The surface this binder covers is a stretch of β-strands and adjoining loops, where aromatic and aliphatic side chains lie among charged ones. It belongs to the small ribosomal subunit protein bS6 from Candidatus Paceibacterota. The binder, a 93-residue helical miniprotein, meets it mainly through its third and fourth helices. All structures and binding outcomes here are computed predictions, not measurements.

Target sequence: MSLKILPKKEIRAYELTLLLPANLTSDELETARGELRELLKKHQATITEEADWGRKYLAYTIKHTGTRHNEANYLHWIVSTAPKQIAKLEFELHNAPRVIRHLLVVAEPKKNPAPTPTEEKQAV

Starting binder: SEERERIRRIMEKYAARLEEAAAKLEEGDEEAEEAIRSIAREALNEVKKMRRVSRSRELRLFLAEFILTMEIMGEHGSSRTIVRYFRYFLRNV

Predicted complex (target, then binder):
């Protein structure tokens, strides 16, 4: 049983990794960035940091929309939005034609130190 | 499945070591950054071996995504980013 008298707005930070096709020209890459910024804005997501990690050879071939990709342009953004927007954002990113892959990971500030269980951890 | 559980246990082992190093990083231990990167490389090497012998298509794709992502995070990401993405993959194994 949960009593919810008032709507509660919660904003959290996420790390968003985006893989875009390697064969995009500089202009096409900028267009793709703009489209992604608008997508994030549509979901009340604020980009607080943008990084372009460049074109990278992939450890395996990714097949996306009938095209094989051995290389990708990597973007790494820090995004703030309400957690309720994440499912919708994930869905739209999954369906974005220029996005080969995305990873959306919570970027939580550290609240409690991790325990140090290494000496008592199970063997693997 | 037995293979999935073995992967989880291996990742949990490395995660415990990563969390210990991350705590030292927050305490200002300068060696913790290299420790995090070293532990992540060890985990990556072990996962590569597991992927080569995995017969599960679903698991092979998960491990491939882990390998791809962690290589990039090791190359361009901060030590904290490495720990964050490792946690993400452990949660989703």
């Amino acid at each position: 049983m949960s009593l919810k008298i008032l709507p509660k707005k919660e904003i959290r930070a996420y790390e968003l990794t985006l893989l875009l096709p390697a064969n995009l020209t500089s202009d096409e890459l900028e267009t793709a960035r703009g489209e992604l910024r608008e997508l994030l804005k549509k979901h009340q997501a604020t980009i607080t940091e943008e990084a372009d990690w460049g074109r990278k050879y992939l450890a395996y071939t990714i097949k996306h929309t009938g095209t094989r990709h051995n290389e990708a342009n990597y973007l790494h953004w820090i995004v703030s939005t309400a957690p309720k927007q994440i499912a919708k954002l994930e869905f739209e990113l999954h369906n974005a034609p220029r996005v080969i892959r995305h990873l959306l990971v919570v970027a939580e500030p550290k609240k409690n130190p991790a325990p140090t269980p290494t000496e008592e951890k199970q063997a693997v | 499945s037995e293979e999935r559980e073995r992967i989880r246990r291996i990742m949990e082992k490395y995660a415990a070591r990563l969390e210990e190093a991350a705590a030292k990083l927050e305490e200002g231990d300068e060696e913790a950054e290299e420790a995090i990167r070293s532990i992540a490389r060890e985990a990556l090497n072990e996962v590569k071996k597991m992927r080569r012998v995995s017969r599960s298509r679903e698991l092979r794709l998960f491990l491939a995504e882990f390998i791809l992502t962690m290589e990039i995070m090791g190359e361009h990401g901060s030590s904290r980013t490495i720990v964050r993405y490792f946690r993400y993959f452990l949660r989703n194994v």

Each step alters the template, the best design so far, and is compared with it. Changed residues are always the binder's, and the partners they touch are the target's.

Step 1 is Tyr85→His, in helix 4. The tyrosine rests against target Glu15, Leu103 and Val105 and hydrogen-bonds to Thr17. Is the variant worse at binding than the template?

Prediction: No, it is far better, and it becomes the template. Histidine keeps only Glu15 and Val105. Binder Arg84 gains a hydrogen bond to the backbone of target Ala107, while binder Thr69 leaves Leu103 and Glu75 loses its salt bridge to Lys56. A smaller polar ring may fit better beside Glu15, though the contacts hardly explain so large a gain.

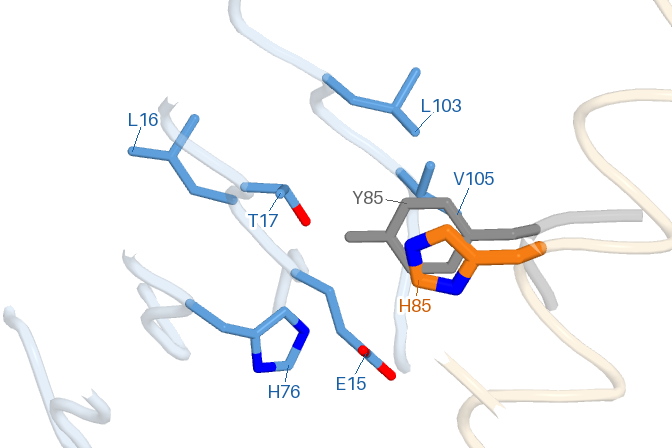
Tyr85→His near Glu15, Thr17, Leu103 and Val105, with the old side chain gray, the new one orange and target residues blue. Only one of the repeated predictions is pictured each time, with dashes for its possible hydrogen bonds; the discussion ignores those that don't recur across predictions.

Step 2 is Glu75→Leu, in helix 3, where the glutamate now only grazes target Lys56. If it is introduced, does binding drop?

Prediction: Yes, sharply. The variant has no reliable modelled placement on the target. Even without close contact, a negative charge near the lysine may matter.

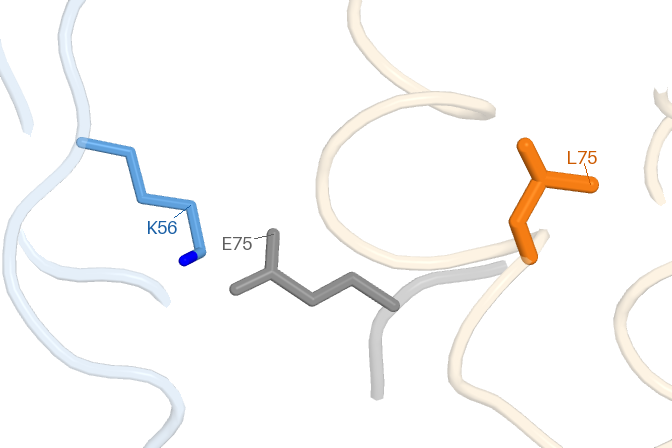
Glu75→Leu beside target Lys56, with the variant laid onto the template's pose.

Step 3 is Leu61→Glu + Thr81→Ser. Leu61, in helix 3, leans on target Tyr60; Thr81, in helix 4, touches and hydrogen-bonds to Glu15. Gain, loss or wash?

Prediction: Gain, and both changes enter the template. Glu61 has no lasting partner, while Ser81 keeps the hydrogen bond. Binder Arg51 settles against Tyr60 and Glu75 recovers its salt bridge, although binder Glu65, Leu68 and Met73 each lose a contact. The interface seems to readjust, and neither change can be credited alone.

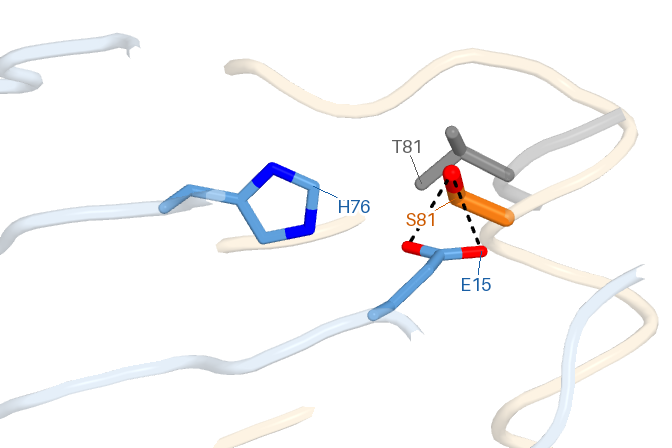
Thr81→Ser with target Glu15 and His76.

Step 4 is His85→Ile. The histidine sits against target Glu15 and Val105. Does this variant bind less well than the template?

Prediction: Yes, far less well, and no dependable pose emerges. A branched, nonpolar side chain is probably a poor substitute for a flat, polar ring next to a carboxylate.

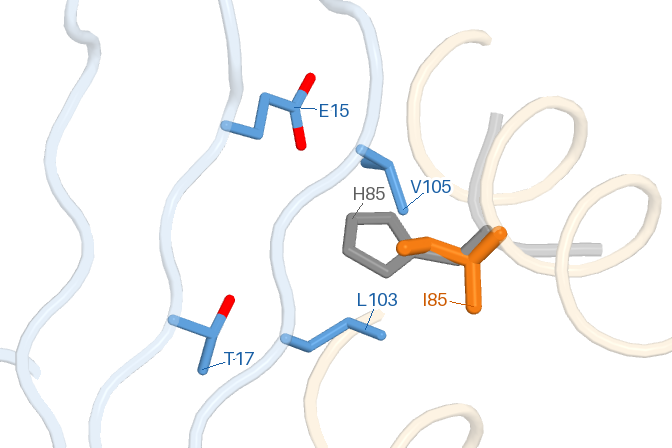
His85→Ile among target Glu15, Thr17, Leu103 and Val105.

Step 5 is Glu65→Arg + Ile72→Val, both in helix 3. Glu65 forms a salt bridge with target Arg101, and Ile72 nestles among Trp53, Lys56 and Tyr74. Suppose both are made: does binding fall?

Prediction: No, it stays about level, so the template stands. Arg65 lies against Arg101 without a salt bridge, and valine keeps all three partners. The bridge may be dispensable, unless the two changes offset each other.

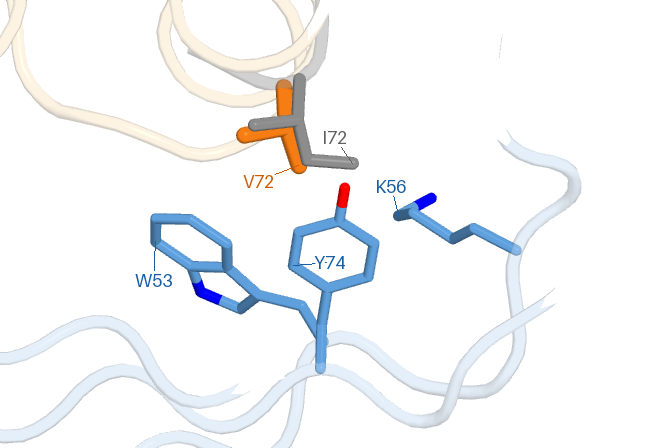
Ile72→Val with target Trp53, Lys56 and Tyr74.

Step 6 is Glu75→Val. In this template, the glutamate forms a salt bridge with target Lys56. A quick check: gain, loss or wash?

Prediction: Loss. Valine finds no steady partner. Together with the leucine result, this suggests that the position benefits from a charge complementing the lysine.

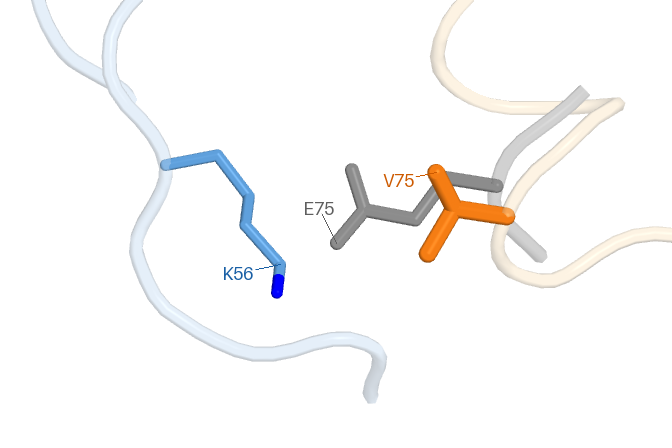
Glu75→Val beside target Lys56.

Step 7 is Ile72→Leu + Arg84→Ser. Ile72 touches target Trp53, Lys56 and Tyr74; Arg84, in helix 4, forms salt bridges with Glu15 and Glu108 and rests on Ala107. Is the variant a weaker binder?

Prediction: Yes, it is weaker. Leucine keeps the same partners, while serine only hydrogen-bonds to the Glu108 backbone. Binder Arg87 picks up a salt bridge to Glu108 and Leu68 reaches Ala59, but Arg51 leaves Tyr60. Either the lost link to Glu15 or leucine's different shape could be responsible.

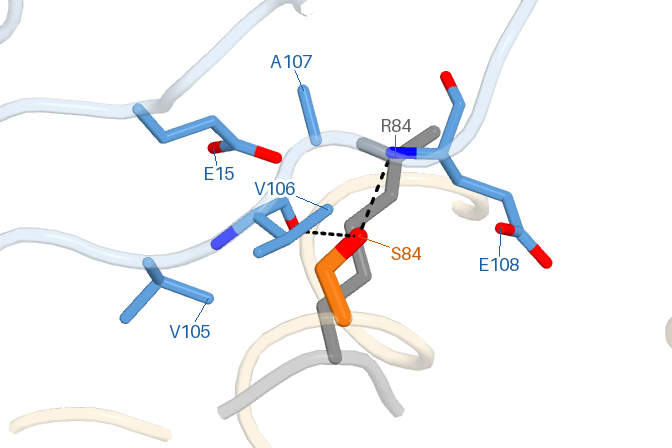
Arg84→Ser near target Glu15, Ala107 and Glu108.

Step 8 is Thr69→Ile + His85→Tyr. Thr69, in helix 3, hydrogen-bonds to target Arg101, and His85 touches Glu15 and Val105. With both introduced, does binding decline?

Prediction: Yes, it declines. Ile69 trades the hydrogen bond for packing on Leu103, and Tyr85 regains its original contacts, including the bond to Thr17. The result agrees with step 1's preference for histidine, though Ile69 may contribute. More contacts need not mean a better fit.

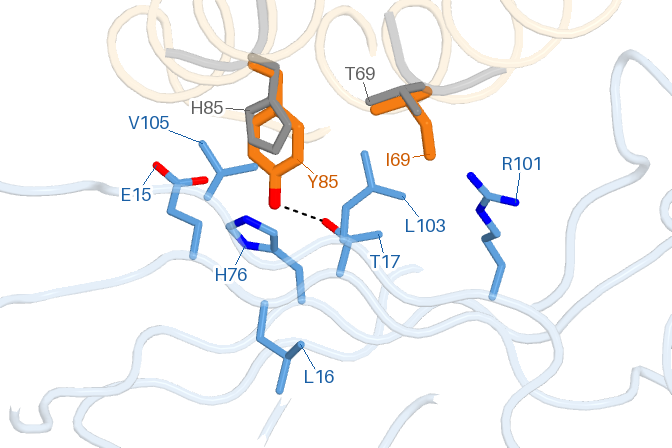
Thr69→Ile + His85→Tyr with target Glu15, Thr17, Arg101, Leu103 and Val105.

Step 9 is Met73→Val + Arg84→Tyr. Met73, in helix 3, lies on target Trp53, while Arg84 bridges Glu15 and Glu108 and touches Ala107. Gain, loss or wash?

Prediction: A large loss, with no trustworthy docked arrangement. Valine may be too short to reach the tryptophan, and tyrosine brings an uncharged, bulky ring between two glutamates. Their effects cannot be separated.

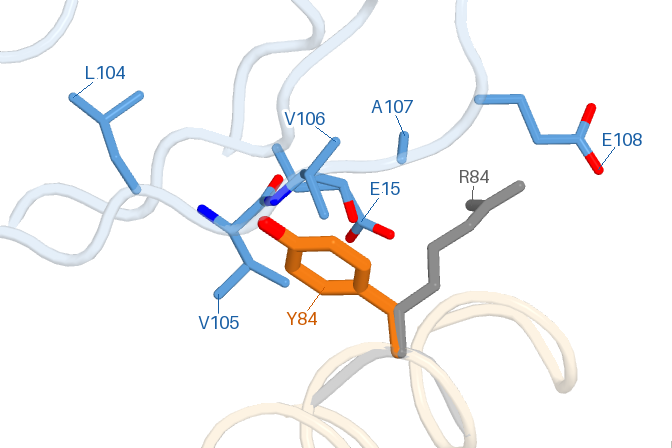
Arg84→Tyr near target Glu15, Ala107 and Glu108, with the variant laid onto the template's pose.

Step 10 is Ile72→Tyr, at the position enclosed by target Trp53, Lys56 and Tyr74. Is binding worse than the template's?

Prediction: Yes, far worse. Tyrosine touches the same three residues, but binder His76 loses both its packing and its hydrogen bond with Lys56. The large ring likely crowds the site and disturbs its neighbor.

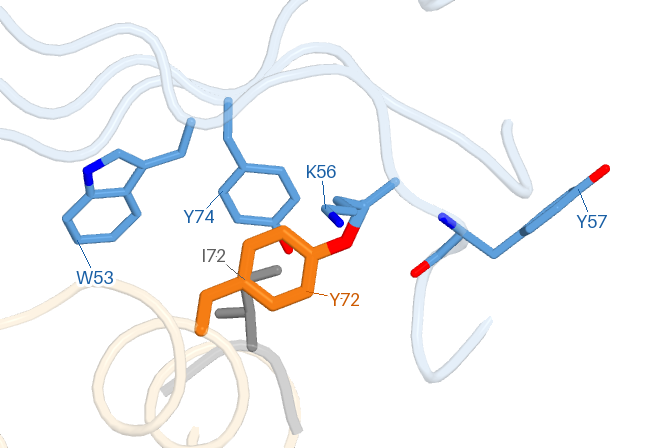
Ile72→Tyr with target Trp53, Lys56, Tyr57 and Tyr74.

Step 11 is Tyr88→Phe, in helix 4, where the ring covers target Leu103 and Val105. Assume the swap is made: does binding drop?

Prediction: No, it holds about level, and the template is retained. Phenylalanine covers the same pair, and binder Leu68 adds a contact with Arg101. The ring appears to do the work, with little help from the hydroxyl.

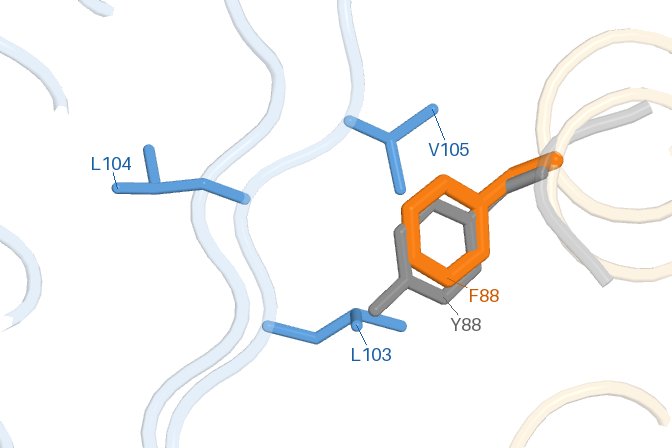
Tyr88→Phe over target Leu103 and Val105.

Step 12 is Arg51→Tyr, in helix 2. The arginine lies against target Tyr60. Does this bring a gain, a loss or a wash?

Prediction: A loss. The new ring hardly reaches Tyr60. A flexible side chain may approach this loop more easily than a rigid aromatic one.

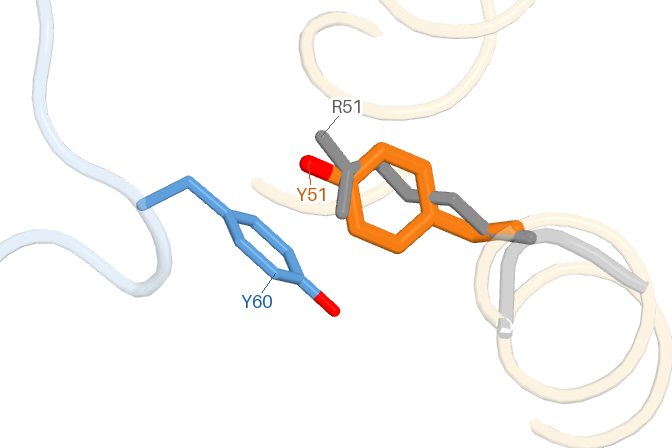
Arg51→Tyr beside target Tyr60.

Step 13 is Ile67→Val + Leu68→Asn, both in helix 3. Ile67 just brushes target Ala59, and Leu68 presses on Leu58 and Ile62. Is this variant worse at binding?

Prediction: No, it is better, and it becomes the template. Val67 meets Tyr60, while Asn68 keeps Leu58 and hydrogen-bonds to the backbone of Ala59 and Tyr60. Binder Met73 also regains Thr17. An amide can satisfy exposed loop backbone as leucine cannot, which plausibly helps, although valine may share the credit.

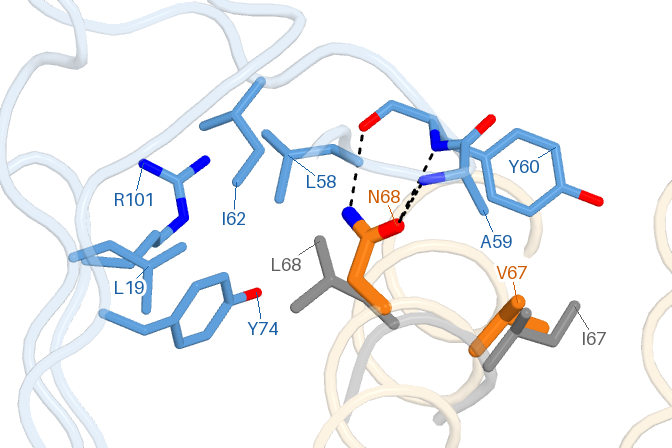
Ile67→Val + Leu68→Asn with target Leu58, Ala59, Tyr60 and Ile62.

Step 14 is Arg51→Leu + Arg84→Asn. Arg51 touches target Tyr60; Arg84 pairs with Glu15 and Glu108 and rests on Ala107. If both are introduced, does binding fall?

Prediction: No, it stays roughly level, and neither is carried forward. Leu51 keeps Tyr60, and Asn84 keeps Ala107 while hydrogen-bonding to Glu15 and the Glu108 backbone. Binder Asn68 gains packing on Tyr60 and Arg80 on Lys110, while Met73 leaves Thr17. These new contacts may make up for the salt bridges.

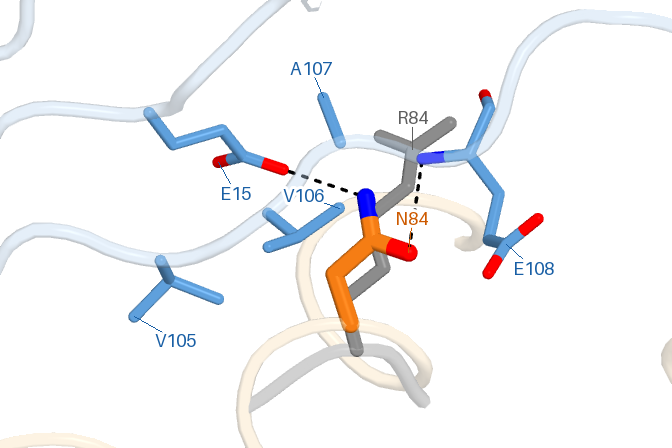
Arg84→Asn near target Glu15, Ala107 and Glu108.

Step 15 is Gly77→Ile, in the loop after helix 3. The glycine scarcely touches target Trp53. Gain, loss or wash?

Prediction: Loss. Isoleucine reaches Trp53, and binder Asn68 adds a backbone hydrogen bond with Tyr74. However, binder Glu75 loses its salt bridge to Lys56, His76 its packing there, and Met73 its contact with Thr17. The turn may need glycine's flexibility to position these neighbors.

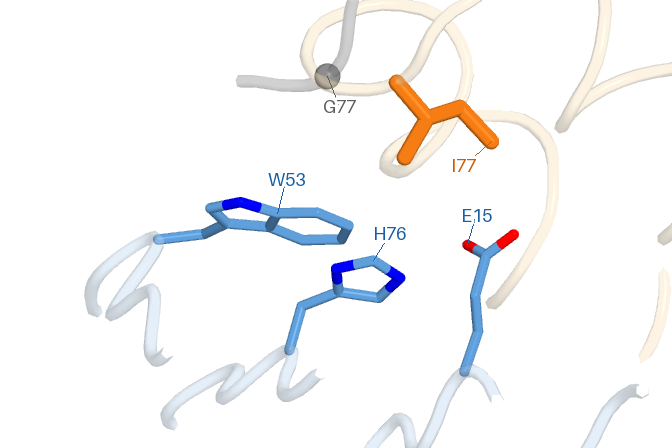
Gly77→Ile with target Glu15, Trp53 and His76.

Step 16 is Arg51→Gln + Ile72→Tyr. Arg51 leans on target Tyr60, and Ile72 on Trp53, Lys56 and Tyr74. Does the variant bind worse than the template?

Prediction: Yes, it is worse. Gln51 both touches and hydrogen-bonds to Tyr60. Tyr72 keeps its three partners and bonds to the backbone of Lys56 and Tyr57, while binder Met73 loses Thr17. Given step 10, tyrosine's bulk is the likelier cause, despite the added bonds.

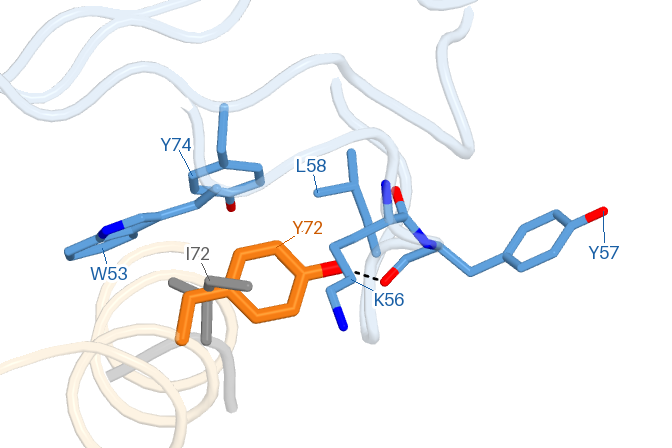
Ile72→Tyr with target Trp53, Lys56, Tyr57, Leu58 and Tyr74.

The best design overall comes from step 13 and carries Leu61→Glu + Ile67→Val + Leu68→Asn + Thr81→Ser + Tyr85→His. It is predicted to bind far better than the starting binder, with a confidently modelled interface.

Final binder: SEERERIRRIMEKYAARLEEAAAKLEEGDEEAEEAIRSIAREALNEVKKMRRVSRSRELREFLAEFVNTMEIMGEHGSSRSIVRHFRYFLRNV

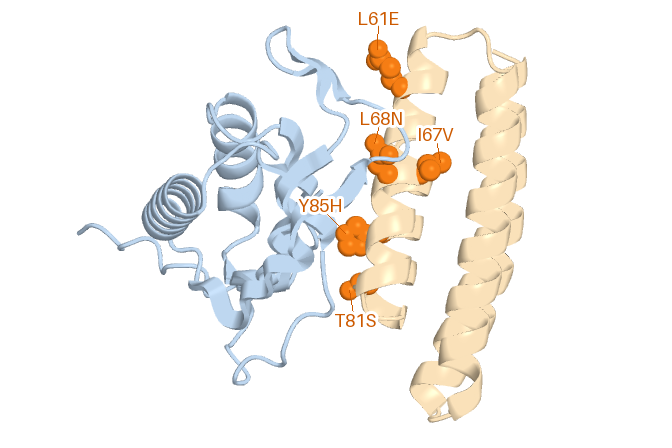
The whole final complex, with the target pale blue, the binder pale orange and side chains that differ from the start as orange spheres.

Around target Glu15, the predictions favor polar partners: histidine at binder position 85, serine at 81, and arginine or possibly asparagine at 84. Around target Trp53 and Lys56, they favor a compact aliphatic side chain at 72 and glutamate at 75, with Met73, His76 and Gly77 left in place. The target's Ala59–Tyr60 loop appears to suit Val67 together with a backbone-bonding Asn68, and arginine or perhaps leucine at 51. Target Leu103 and Val105 accept either tyrosine or phenylalanine at 88. The predictions argue against tyrosine at 51, 72 or 85, isoleucine at 77 or 85, and nonpolar replacements for Glu75.